Mutating a minibinder against bacterial ApaG

The target, bacterial protein ApaG: MYSQKTRSIEVTVKPMYLDDQSSPLDDHYVWAYWVRIDNQGSETVQLRSRYWHITDASGRIQEVRGAGVVGEQPVLQPGQSYEYTSGTPLPTPSGIMLGSYEMESEQGERFEIDIPAFSLDSPYQEKSIN

The starting binder, 77 residues long: SENLFKILARVKLFISIAIEKNDPKHLISYLERQAKKVRNKKVKKFLEKLLEMAKNAKGDYVEILEEHEKFVKEFLQ

Computed backbone of the complex, before any changes:
Amino acid sequence: MYSQKTRSIEVTVKPMYLDDQSSPLDDHYVWAYWVRIDNQGSETVQLRSRYWHITDASGRIQEVRGAGVVGEQPVLQPGQSYEYTSGTPLPTPSGIMLGSYEMESEQGERFEIDIPAFSLDSPYQEKSIN
Amino acid sequence: SENLFKILARVKLFISIAIEKNDPKHLISYLERQAKKVRNKKVKKFLEKLLEMAKNAKGDYVEILEEHEKFVKEFLQ
Repeated sequence: MYSQKTRSIEVTVKPMYLDDQSSPLDDHYVWAYWVRIDNQGSETVQLRSRYWHITDASGRIQEVRGAGVVGEQPVLQPGQSYEYTSGTPLPTPSGIMLGSYEMESEQGERFEIDIPAFSLDSPYQEKSIN
Repeated sequence: SENLFKILARVKLFISIAIEKNDPKHLISYLERQAKKVRNKKVKKFLEKLLEMAKNAKGDYVEILEEHEKFVKEFLQ
């Protein structure tokens, strides 16, 4: 479980390798990731957009930007949290994800909160060689 | 035996991937495989409907999520 706080908003991520949806012989590996966004601040904020930076074990990079998360732009009052689950397929048995969400305050200020960098691990990844 | 609830939960996951990554490829692949394997006629027809929607969508996959939510609500009755 990975966690990072920005401006009293905490982002927590838990990745999970999905063995039943992966095909290592076909270079196809799938993870789910559960995300919680917890507004521990004193202002209401709204999630407006997401950014993901995804690196596979071969060093290939995918960047994703878009409005909202899973079709929603959640509004978080002080003390509220929002949860969702999504996933990432990779052609390699491991990778790394990180990113940010763009939030908006009641006053219309836009600011970014960080998504903690997290590893996508599987039983098929190559162990480190020193 | 087939576990219809698990299949429907995985469909939701792959719809979420299509929305979040703006790429329907993995959703389409999953639907093609499951539509061939599932024996329940009602679920099979539904997966085929979603497959056609996914193939014809042009960057907006939220409608597919709405159809999935509608089907699951009716299926659980």

The site consists mostly of target strands, including the stretch from Tyr84 to Pro89, along with Arg50, a loop carrying Val70, and a helical segment bearing Asp20 and Gln21. The binder meets it mainly through its first helix. Every structure and binding outcome described here comes from computation, not measurement.

Each candidate is made from the baseline, the best design so far, and compared with it. Mutations always refer to the binder.

1. What does S16A do in the first helix, where Ser16 rests against target Ser86 and shares a backbone hydrogen bond with it? Predicted binding is essentially unchanged, and the baseline stays. Alanine keeps the packing without the hydrogen bond, suggesting that the hydroxyl is dispensable.

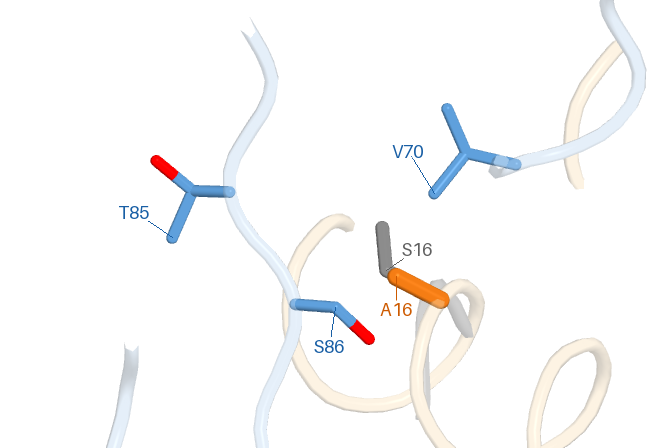
S16A beside target Val70, Thr85 and Ser86, with the old side chain gray, the new one orange and the target residues blue. Dashes in these pictures mark polar contacts in a single prediction; the text goes by what most predictions agree on, which may be fewer bonds.

2. How does S16T+E20I+K21H fare, given that Ser16 touches target Ser86, Glu20 forms a salt bridge with target Arg50 and a hydrogen bond to the Val70 backbone, and Lys21 reaches target Tyr33, Ile54 and Gly87? The combination is predicted to weaken binding. Thr16 and His21 both make hydrogen bonds to the target, but Ile20 loses the salt bridge and the bond to Val70. That loss is a plausible cause, though no mutation is isolated.

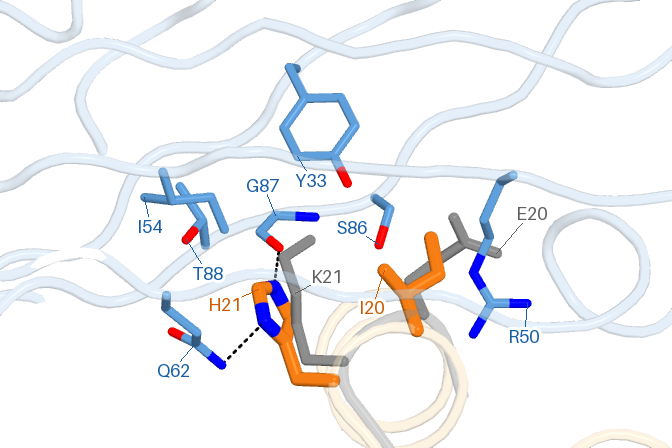
E20I and K21H among target Tyr33, Arg50, Gln62, Gly87 and Thr88.

3. What follows from D23T, at a loop aspartate with no steady target contact? It is predicted to destabilize the complex severely, and the binder cannot be placed reliably. Contacts do not explain this; Asp23 may help shape the turn after the first helix.

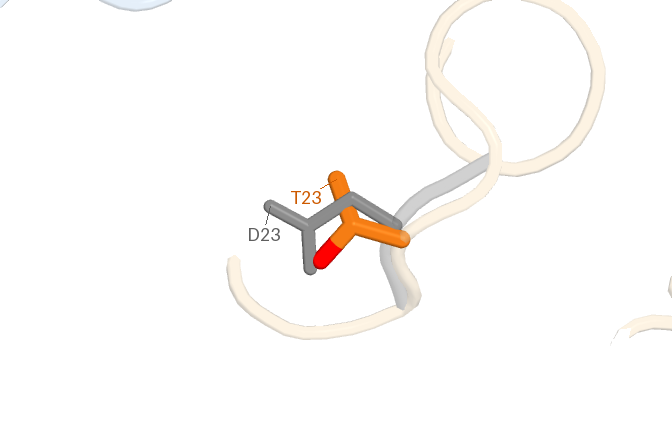
D23T laid onto the baseline pose, with no target residue near enough to draw.

4. Does L13H suit the first helix, where Leu13 lies against target Ser86? By the model, this candidate is far less likely to bind. No dependable pose emerges, perhaps because a polar ring fits poorly against the target strand.

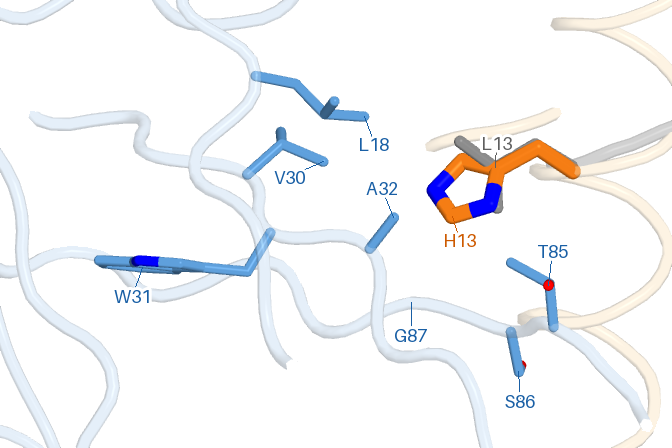
L13H laid onto the baseline pose near target Leu18, Ala32 and Ser86.

5. What about L8F, at a first-helix leucine with no lasting target contact? The mutation is computed to be favorable and joins the baseline. Phe8 makes no steady contact either, and binder Glu20 stops packing against target Ser86. The interface offers no explanation, though the ring might improve the binder's internal packing.

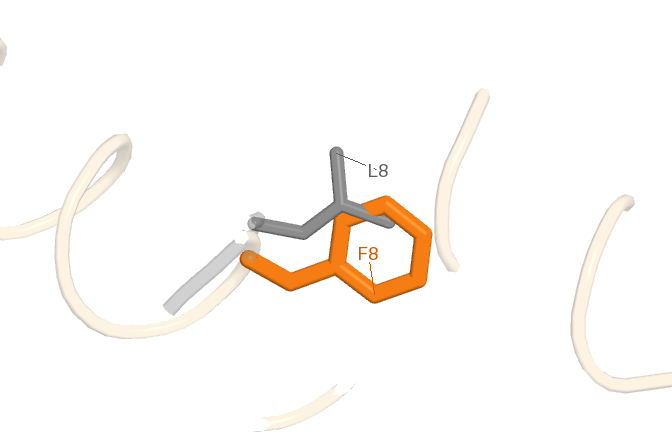
L8F, with no target residue near enough to draw.

6. How does L13I fare, with Leu13 now resting on target Ala32 and Ser86? It is predicted to diminish binding sharply. The model finds no convincing placement. Isoleucine branches closer to the backbone than leucine, a shape this particular baseline may accommodate poorly.

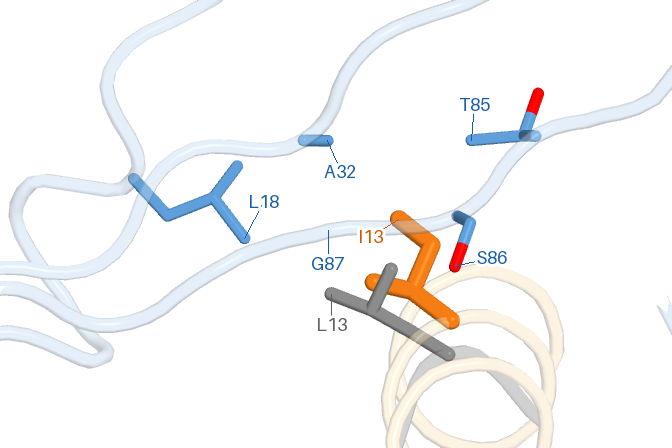
L13I near target Leu18, Ala32, Thr85 and Ser86.

7. What changes with I17M, where Ile17 of the first helix touches target Gly87? Predicted binding holds level, so the mutation is not kept. The longer methionine also reaches target Thr88 and Pro89, and binder Arg33 gains a hydrogen bond to target Gln21. Lost hydrogen bonds to target Ser86 and Tyr33 may offset these gains.

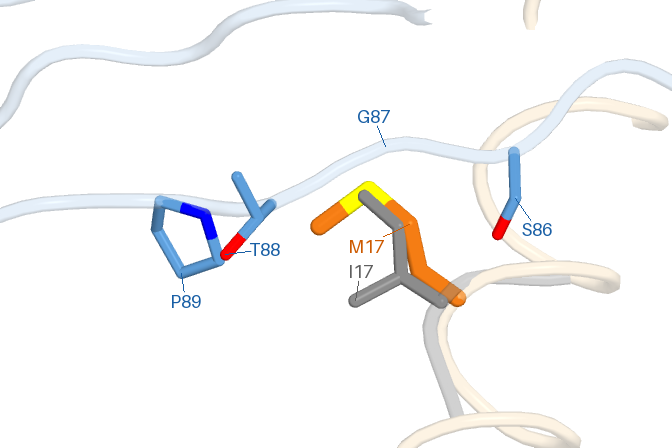
I17M beside target Ser86, Gly87, Thr88 and Pro89.

8. What is the effect of V62N in the fourth helix, where Val62 meets target Gly71? It is computed to be highly unfavorable, leaving no trustworthy pose. A polar amide may disrupt nonpolar packing against the target loop or within the binder.

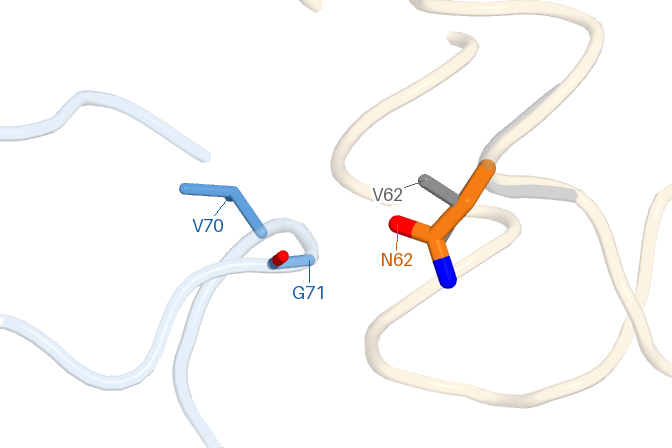
V62N laid onto the baseline pose beside target Val70 and Gly71.

9. What does I17M+Y30F+E66K do, when Ile17 touches target Gly87, Tyr30 in the second helix touches target Gln21, and Glu66 in the fourth has no steady target partner? The set is predicted to strengthen binding, and all three mutations carry forward. Met17 extends to target Thr88 and Pro89, Phe30 keeps the Gln21 contact, and Lys66 remains off the interface, while hydrogen bonds from binder Ile19 and Lys21 are lost. Since I17M alone is neutral, the gain probably involves the other mutations or the combination.

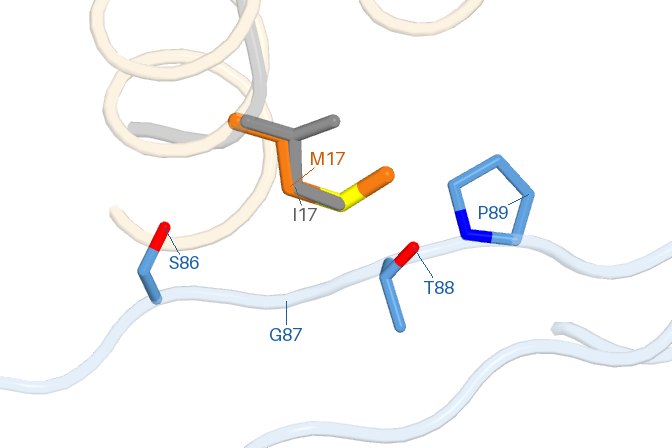
I17M, one of the three mutations, beside target Ser86 through Pro89.

10. How does L65K affect the fourth helix's contact, where Leu65 only grazes target Val70? Computed binding is about the same, and the baseline stands. Lys65 hydrogen-bonds to the Val70 backbone and forms a salt bridge with target Glu72. The cost of drawing charged groups away from water may cancel the benefit.

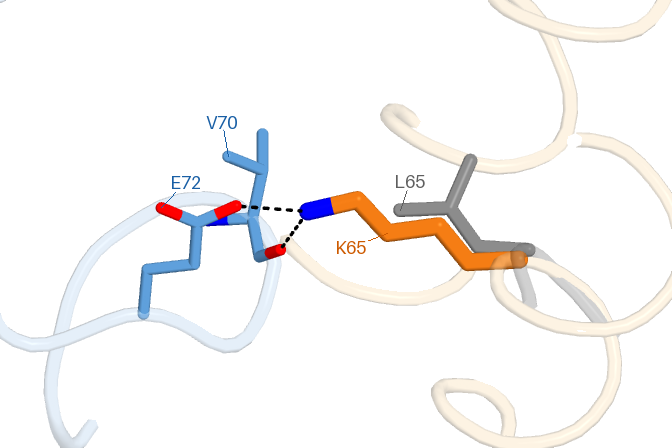
L65K beside target Val70 and Glu72.

11. What happens with L13Q, at the leucine that contacts target Ala32 and Ser86? This candidate is far less likely to bind, by the model, and has no reliable pose. Together with the histidine result, this suggests that the position needs a nonpolar side chain.

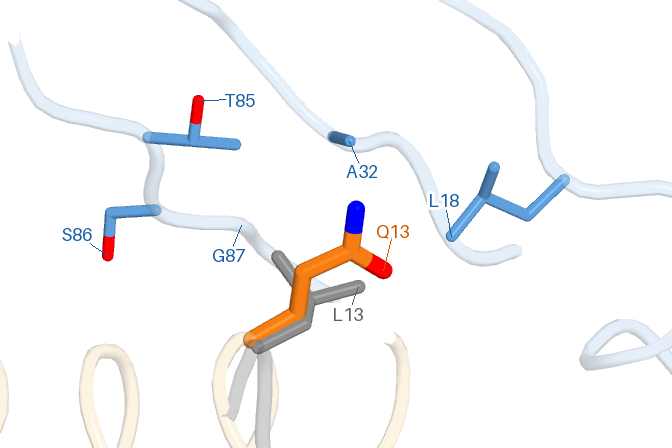
L13Q laid onto the baseline pose near target Leu18, Ala32 and Ser86.

12. Does F14Q suit the first-helix position where Phe14 leans on target Gln21? It is predicted to weaken binding greatly. Gln14 hydrogen-bonds to Gln21, and among several shifts elsewhere, binder Glu20 loses its packing on target Val70. A hydrogen bond apparently cannot replace the ring's broad surface.

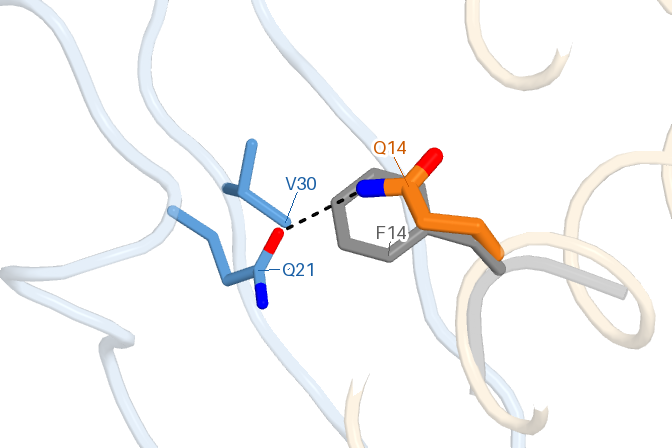
F14Q beside target Gln21 and Val30.

13. And F30I, where Phe30 also lies against target Gln21? The mutation is predicted to destabilize the complex markedly. Ile30 scarcely reaches Gln21, and binder Lys21 shifts its packing from target Thr88 to Val64. Isoleucine probably lacks the reach and flat face that tyrosine and phenylalanine share.

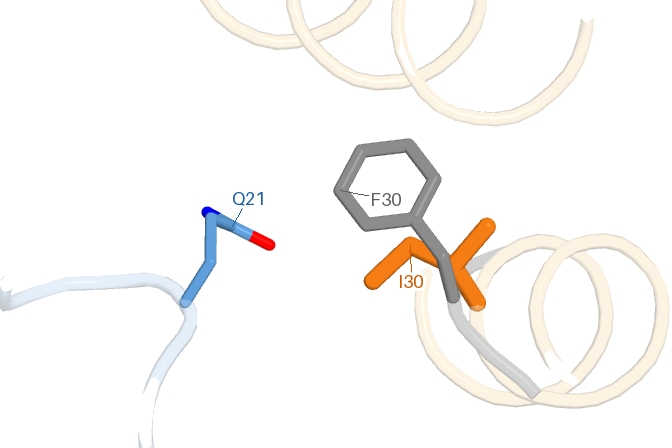
F30I beside target Gln21.

14. What does L13I do on the present baseline, where Leu13 still touches target Ala32 and Ser86? Predicted binding hardly moves, and leucine stays. Ile13 contacts target Ala32 and Thr85, and binder Ser16 gains a hydrogen bond to the Thr85 backbone. The contrast with candidate 6 suggests that the three mutations adopted since then make this position more tolerant of shape.

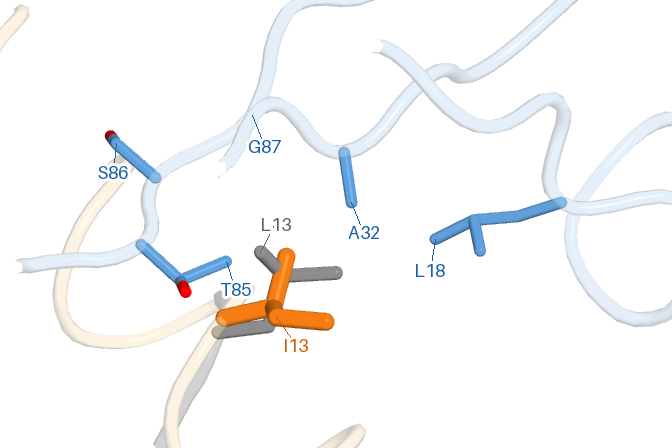
L13I near target Ala32, Thr85 and Ser86.

15. How does R10Q+K21A+R33K fare, when Arg10 pairs with target Asp20 and rests on Leu18 and Gln21, Lys21 hydrogen-bonds to target Gln62 and Thr88, and Arg33 brushes target Gln21? The trio is computed to be unfavorable. Gln10 and Ala21 make only glancing contacts, and Lys33 makes no steady one. The lost salt bridge may matter, but the three effects cannot be separated.

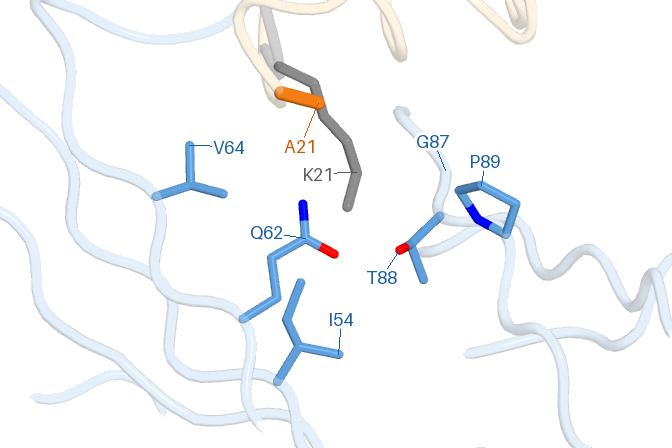
K21A among target Ile54, Gln62, Val64 and Thr88.

16. What comes of K21L, at the end of the first helix, where Lys21 hydrogen-bonds to target Gln62 and Thr88? It is predicted to boost binding and enters the baseline. Leu21 lightly touches target Ile54, Gln62, Val64 and Gly87 through Pro89. Binder Ile19 regains its backbone hydrogen bond to target Arg50, and binder Glu20 again meets target Val69. This partly nonpolar patch may suit leucine better than a charged group.

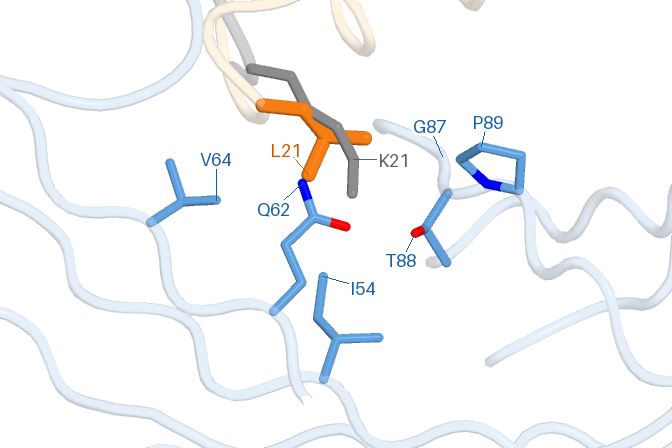
K21L among target Ile54, Gln62, Val64 and Thr88.

17. What does S16K do where Ser16 has packing and a backbone hydrogen bond with target Ser86? It is predicted to diminish binding. Lys16 keeps both interactions and adds contact with target Val70, so lost contacts are no explanation. A long, charged chain may be costly where serine or alanine fits.

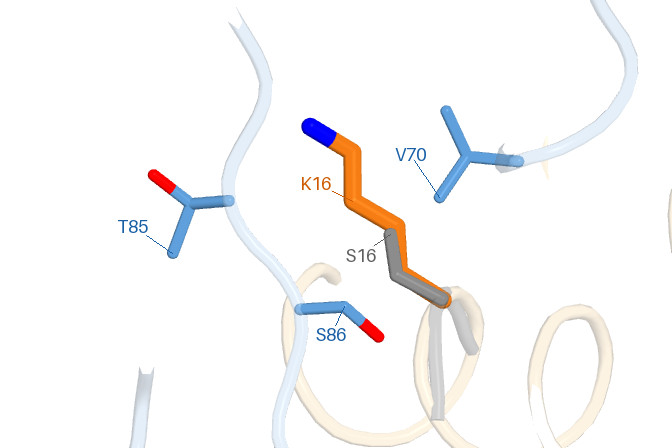
S16K beside target Val70, Thr85 and Ser86.

The best design is candidate 16, which carries L8F+I17M+K21L+Y30F+E66K. Its interface is modelled with confidence, and it is predicted to be far more likely to bind than the starting design.

Its sequence: SENLFKIFARVKLFISMAIELNDPKHLISFLERQAKKVRNKKVKKFLEKLLEMAKNAKGDYVEILKEHEKFVKEFLQ

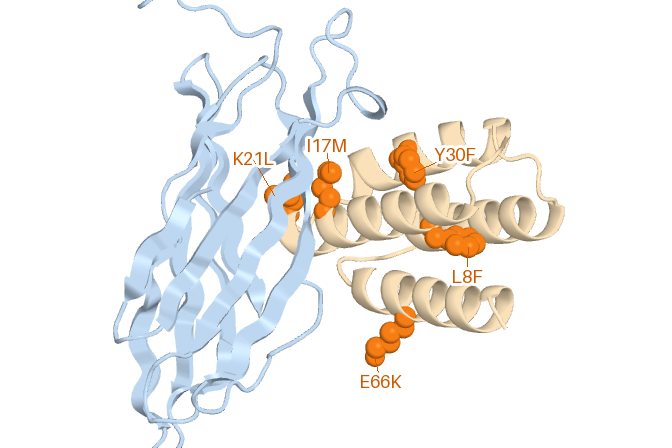
The whole final complex, with the target pale blue, the binder pale orange and side chains that differ from the start as orange spheres.

The predictions favor a binder that lays a helix along target Ser86 to Pro89, with nonpolar Leu13, a small residue at 16, methionine or isoleucine at 17, and leucine at 21. Charged residues flank this stretch in the best model: binder Lys6 and Arg10 pair with target Asp20, and binder Glu20 with target Arg50, although none is tested alone. The predictions also favor aromatic rings at binder positions 14 and 30 against target Gln21, valine at 62 against target Gly71, and, away from the interface, binder Phe8 and Asp23. They argue against polar replacements at 13, 14 and 62, lysine at 16, and loss of the ring at 30.